Designing a nanobody against a glutamine amidotransferase domain

The target was a glutamine amidotransferase type-2 domain-containing protein from Pseudomonadota.

Target sequence: MCGIIGIVSSDQVNHQIYDGLTVLQHRGQHSAGIATCQDQRLFQKKSIGLVRDIFSSEDMQSLIGNIGIGHVRYPTAGSSGLSEAQPFM

Starting nanobody, numbered sequentially along the chain: QVQLVESGGGLVQAGGSLRLSCAASGFTFSTAVIAWYRQAPGKEREWVAAISSDGDNARYADSVKGRFTISRDNAKNTVYLQMNSLKPEDTAVYYCNVLYLDDDDNFRYYWGQGTQVTVSA

Folding the sequences together gives this model.
Amino acid sequence: MCGIIGIVSSDQVNHQIYDGLTVLQHRGQHSAGIATCQDQRLFQKKSIGLVRDIFSSEDMQSLIGNIGIGHVRYPTAGSSGLSEAQPFM
Amino acid sequence: QVQLVESGGGLVQAGGSLRLSCAASGFTFSTAVIAWYRQAPGKEREWVAAISSDGDNARYADSVKGRFTISRDNAKNTVYLQMNSLKPEDTAVYYCNVLYLDDDDNFRYYWGQGTQVTVSA
């Protein structure tokens, strides 16, 4: 079970996604992720935890782009730990 | 298996219109963000338009604002690009591109094969 949002904007989407995930996150949904795209490059972070605990100010500066997607859900085995976005080619 | 299949390209006179379609399968379409890009001969691929997962927000490159409209039909897993008032500089291969979350919580960024649009003077 998860909440998912996909946002486009004339400005950076990172804070809009963060704010949307904060609203979507239910009790027990302690897994969250954000991915953004700028210049055909994907930036991402996902982890176990609350949205406010996962995404630091430094993370938000790295999640650049005008297109992005975010999600919250119950944690699953093996879904933790990715801290640096890479284009998936 | 993920697929994005563009269609609707062709040859058209300047001032004309075309409607491109991108049919998607193999992922949850309704939560994905979809974009159109284009690549003209000898140029880098450039972003054209993008649409939010719910379809309520769309953004356009300055060069196409007021002429192109992106839309989506989540029931048909399809995104459209209505191109009006076409100009020779719109000649390019048009690609749809998707950002989505797969069943294993991996973010994916996937390209279609492209459809040719040629606008004659």

All structures and binding outcomes were computed, and none has been checked by experiment.

The first variant combined I34M, L101A and Y109R, and its predicted binding was essentially unchanged. Binder position 34 in CDR1 made no steady contact with either side chain. In CDR3, A101 gave up the leucine's packing against target I4 and H71, while R109 still lay against target C37 and replaced the tyrosine's packing on Q40 with a backbone hydrogen bond. Losses and gains may have offset each other. The starting sequence remained the working design.

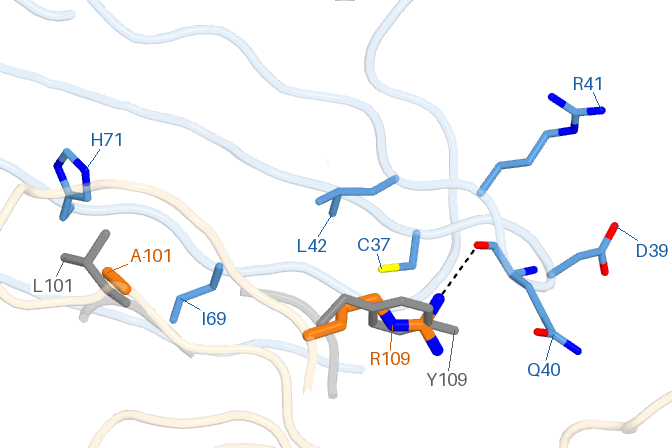
Y109R and L101A near target C37, Q40, I69 and H71, with old side chains in gray, new ones in orange and target residues in blue. Each close-up shows one of several predicted models, with close polar atoms joined by dashes; the text follows the consensus of the predictions, so the two can differ.

A variant carrying V33D, S52E and D103I was predicted to underperform the working design by a wide margin. The model could not place it reliably on the target. Binder V33 in CDR1 had rested against target G6 and I67, S52 in CDR2 had grazed G6 through V8, and D103 had no steady partner. Acids beside this nonpolar surface would be costly to strip of water, a plausible cause of the loss. The edits were discarded.

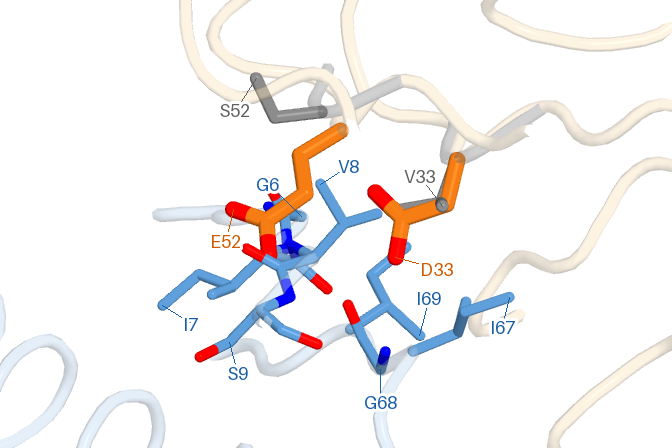
V33D and S52E, laid onto the earlier pose, near target G6, I7, V8 and I67.

Introduced together into CDR2, A50V, N57L and R59N severely impaired predicted binding and were dropped. Again no dependable pose emerged. Binder A50 had fitted against target V8 and I67, N57 had brushed V8, and R59 had lain along V8, S9 and S10. Valine may have crowded a space suited to alanine, although the three effects could not be separated.

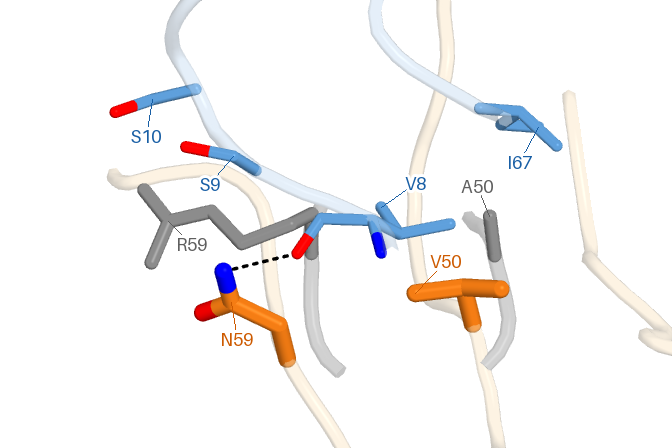
R59N and A50V near target V8, S9, S10 and I67.

According to the model, S53D, D104Q and R108Y likely diminished binding. Binder S53 in CDR2 had hydrogen-bonded to the backbone of target G6 through both its own backbone and its side chain, whereas aspartate only skimmed I5 and G6. In CDR3, Y108 lost the arginine's contact with target F88, and position 104 stayed marginal. Weaker attachment to the target strand offered one explanation, and the variant was set aside.

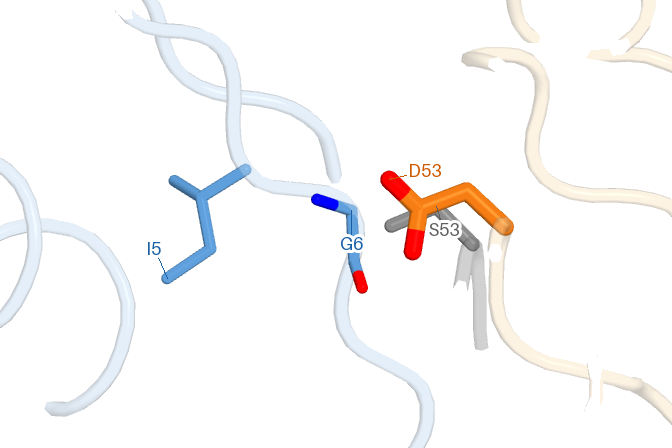
S53D beside target I5 and G6.

D103N appeared inconsequential for predicted binding. Neither aspartate nor asparagine at this CDR3 position held a steady contact with the target, so removing the charge had no evident interaction to disturb. The working design kept D103.

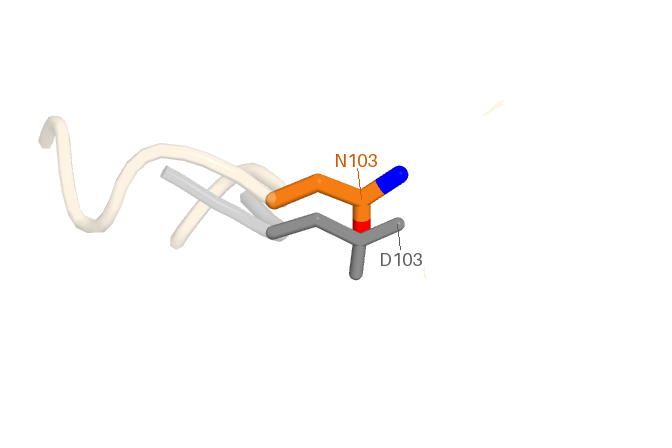
D103N, with no target residue close enough to be drawn.

T31W, N106W and R108W made the nanobody a poorer binder in the model and were not kept. In CDR1, W31 reached target C2 as well as the I4 that threonine had touched. In CDR3, W106 exchanged a hydrogen bond to target K46 for packing on Q44 and K46, and W108 lost the contact with F88. The pose shifted, adding backbone hydrogen bonds from CDR3 but separating framework Y37 and R45 from target Q40. The bulky rings seemed to gain local contact at the expense of the overall fit.

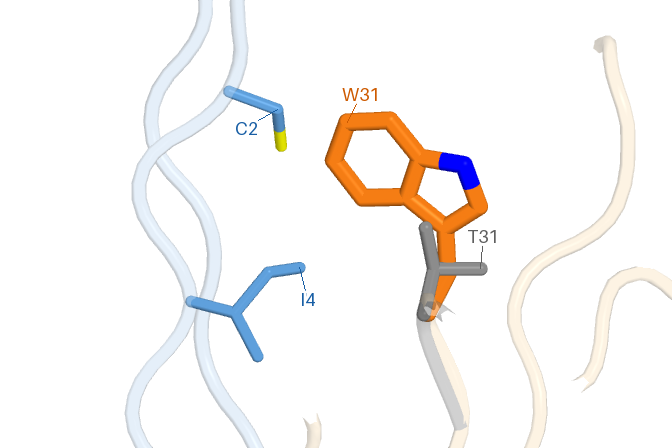
T31W near target C2 and I4, with the old binder laid onto the new pose.

For N57Y alone, the predicted change in binding was a decrease. The tyrosine in CDR2 packed against target V8, which asparagine had only brushed. However, binder S53 lost its side-chain hydrogen bond to target G6, and framework Y37 and R45 lost interactions with target Q40. Accommodating the ring apparently cost more elsewhere than it returned, so N57 stayed.

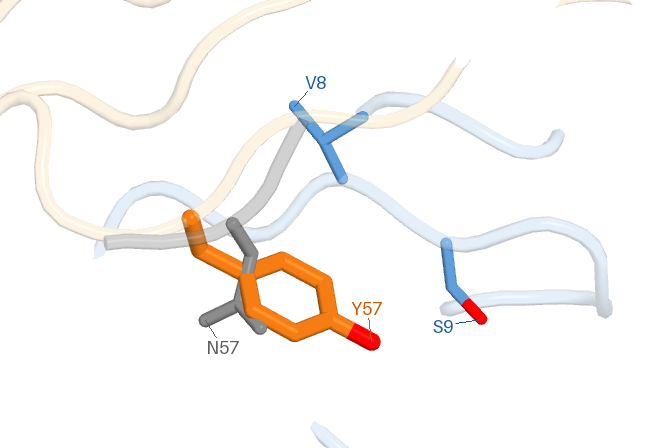
N57Y beside target V8 and S9.

The variant with I51M and F107R fell short of the working design in predicted binding and was rejected. Binder I51 in CDR2 had been peripheral, and methionine made no steady contact. F107 in CDR3, by contrast, had nestled among target G33, I34, A35, Q44, I69 and H71. With arginine there, the nanobody adopted a different pose in which R107 met target I5. A flexible, charged side chain was probably a poor substitute for the ring on that largely nonpolar patch.

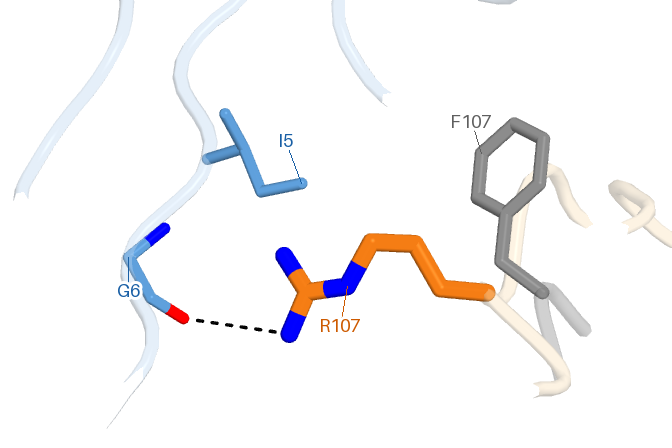
F107R near target I5 and G6, with the old binder laid onto the new pose.

Swapping in V33I, S52M and L99M weakened predicted binding. Binder I33 spread onto target V8, G68 and I69 but left G6, and M52 pressed against target G6 and V8. In CDR3, M99 kept target L42 while trading G68 and I69 for A35 and T36. Binder S53 also lost its side-chain hydrogen bond to target G6, suggesting that added bulk disturbed the fit along the strand. None of the edits was retained.

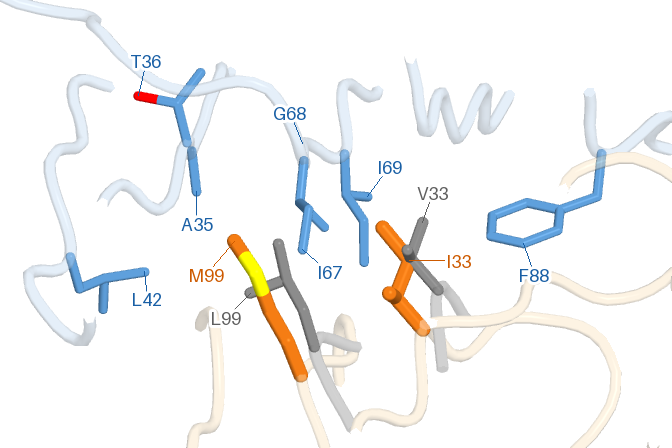
V33I and L99M among target A35, T36, L42, I67, G68 and I69.

The model indicated that S53G with L99I likely reduced binding. Glycine removed the serine hydroxyl, and binder position 53 lost all steady contact, including its backbone pairing with target G6. I99 remained on target L42 and I69, touching I67 in place of G68. As with S53D, the lost hydrogen bonds were a likely contributor, though L99I was not tested alone. The working design was unchanged.

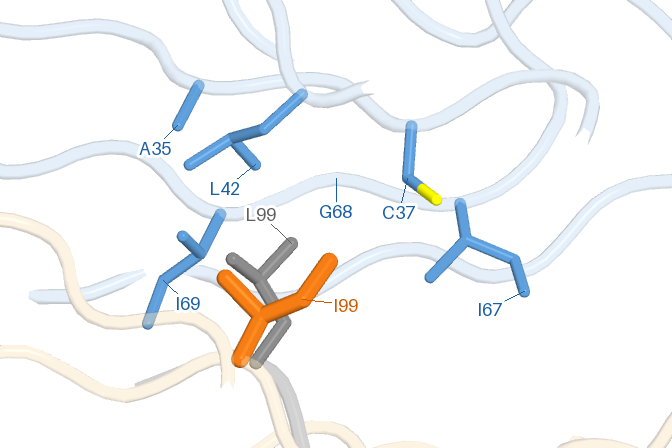
L99I near target L42, I67, G68 and I69.

R59L appeared beneficial to predicted binding. The CDR2 leucine kept the arginine's packing against target S9 and S10 and lost the contact with V8, so the contacts alone did not explain the gain. Arginine had formed no salt bridge there, and a compact nonpolar group may have been easier to bury. This variant became the working design.

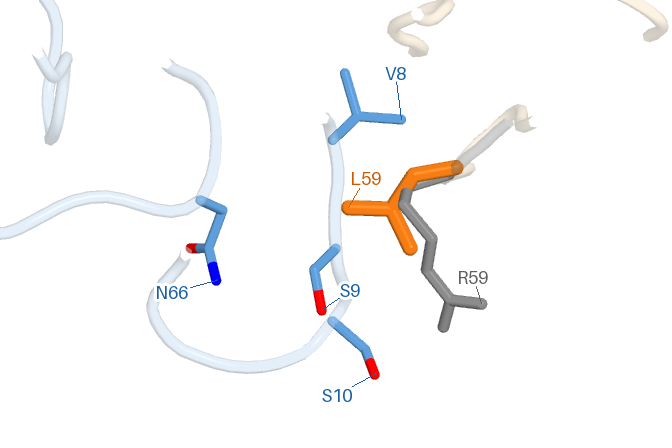
R59L near target V8, S9, S10 and N66.

Adding L59V and L101I made the nanobody bind better in the model. Binder V59 sat against target V8 and S9, where leucine had covered S9 and S10. I101 preserved the packing on target I4 and H71 and extended it to I69. Both side chains branch close to the backbone and may have fitted the hydrophobic strand residues more closely. The pair entered the working design, with their separate contributions unresolved.

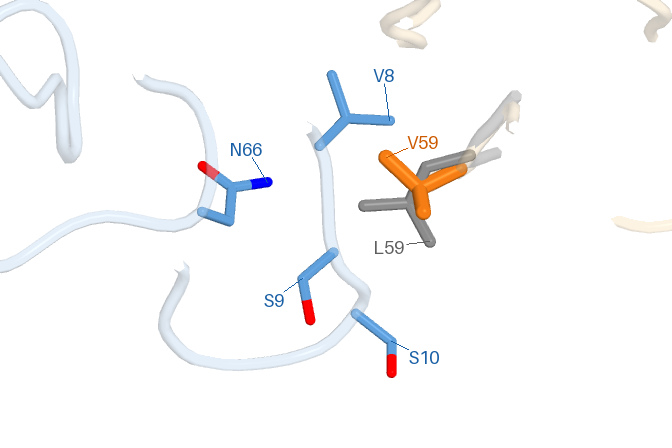
L59V near target V8, S9, S10 and N66.

With D105E and F107Q, the predicted change was a large decrease in binding. In CDR3, E105 kept the salt bridge to target R73 but lost the aspartate's backbone hydrogen bond to K46 and its packing on H71. Q107 hydrogen-bonded to the backbone of target I34 and touched A35, replacing little of the ring's broad contact. The pose shifted, breaking the hydrogen bonds from binder S53 to target G6 and from binder R45 to target Q40. The polar contacts evidently could not make up for these losses, and both edits were discarded.

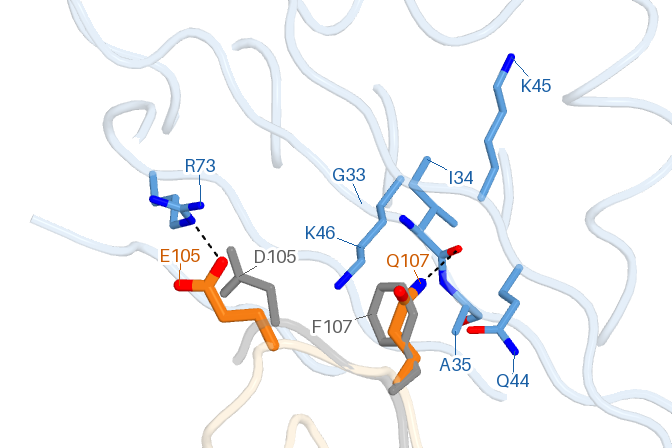
F107Q and D105E near target I34, A35, K46 and R73.

A variant bearing Y100H and F107K was predicted to bind far less well than the working design. It had no reliable pose and was dropped. Binder Y100 in CDR3 had only grazed target I69, so removing F107 from its patch was the more plausible cause. Every polar or charged replacement of F107 had accompanied a predicted loss, although each came with another edit.

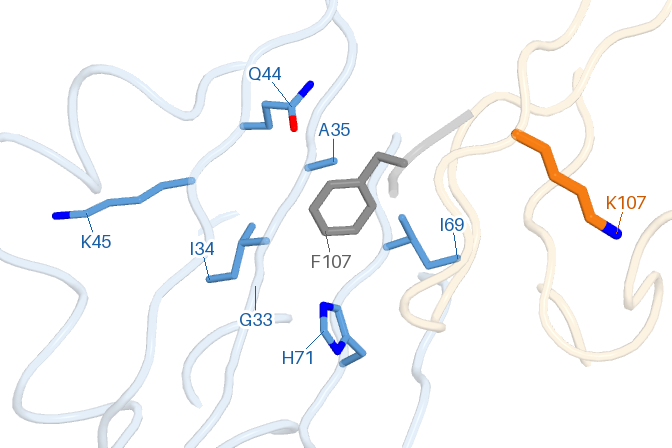
F107K, laid onto the earlier pose, near target G33, I34, A35, Q44, I69 and H71.

Introduced on its own, T31A impaired predicted binding. Alanine in CDR1 still touched target I4, as threonine had, so the contacts gave no clear explanation. The smaller side chain may have covered the isoleucine less completely. T31 was retained.

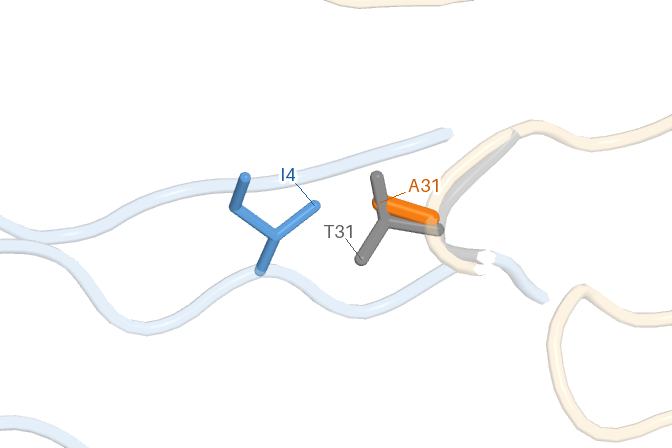
T31A beside target I4.

By the model's estimate, S52G, Y100F and Y109F likely enhanced binding. Binder G52 and F100 remained marginal contacts, while F109 kept target C37 and Q40 and also reached L42. Binder L99 packed against L42 as well, and binder N57 now rested on target V8 and hydrogen-bonded to its backbone. Glycine may have let CDR2 settle closer to the strand, and phenylalanine may have suited the nonpolar surface near L42. No edit was isolated, and all three were carried forward.

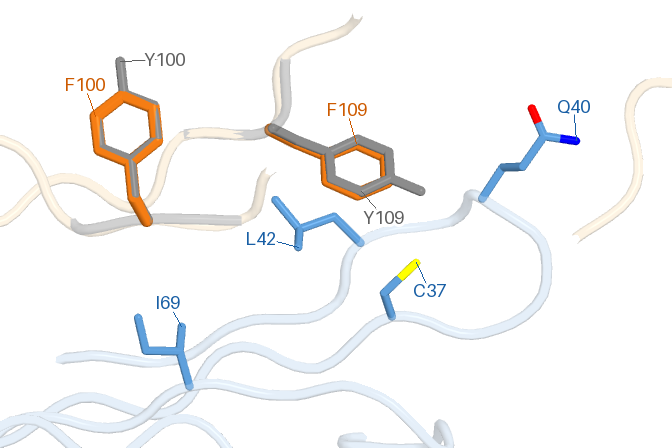
Y109F and Y100F near target C37, Q40, L42 and I69.

N106D appeared to make no difference to predicted binding. In CDR3, the asparagine's hydrogen bond to target K46 became a salt bridge. Charge pairing need not bring a net gain, because both partners must give up favorable interactions with water. The working design kept N106.

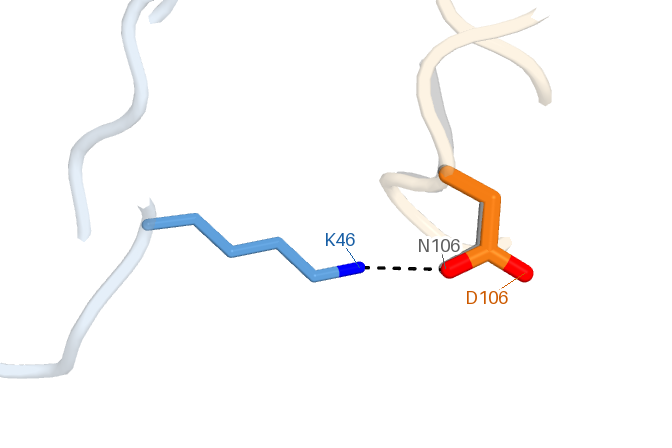
N106D beside target K46.

The best design overall carried S52G, R59V, Y100F, L101I and Y109F relative to the start. It was predicted to bind far better than the starting nanobody, with a confidently modeled interface.

Final sequence: QVQLVESGGGLVQAGGSLRLSCAASGFTFSTAVIAWYRQAPGKEREWVAAIGSDGDNAVYADSVKGRFTISRDNAKNTVYLQMNSLKPEDTAVYYCNVLFIDDDDNFRFYWGQGTQVTVSA

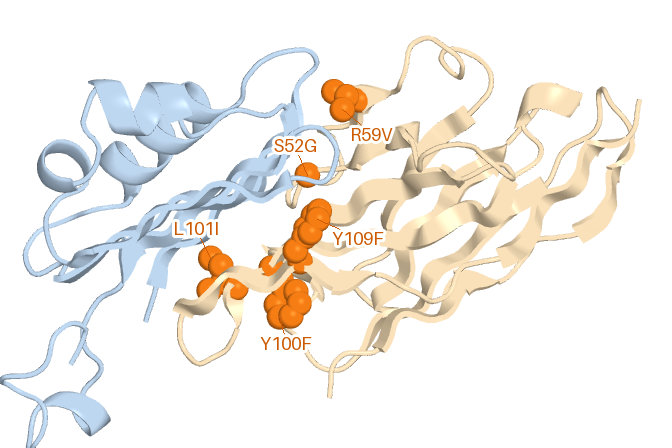
The final complex, with the target in pale blue, the binder in pale orange and side chains that differ from the start as orange spheres.

Taken together, the predictions favored close nonpolar packing on the target's strands. In CDR3, the favored set was F107 over the patch around target A35, I69 and H71, with L99 against L42 and I69, I101 against I4 and H71, and F109 against C37, Q40 and L42. On the strand running from target I4 to S9, the model favored compact binder residues: threonine at 31, valine at 33, alanine at 50, glycine at 52 and an aliphatic side chain at 59.

The favored polar residues had specific partners. Binder S53 and N57 bonded to the target backbone at G6 and V8, D105 paired with target R73, and either asparagine or aspartate at 106 served target K46. Framework Y37, R45 and W111 met the target loop at Q40.

The predictions argued against replacing binder F107 with polar or charged residues, changing S53, shrinking T31, or placing acids or extra bulk beside target G6 and V8, though much of this evidence came from combined edits. Larger side chains that added contacts while disrupting the hydrogen bonds to target G6 or Q40 repeatedly accompanied weaker predicted binding.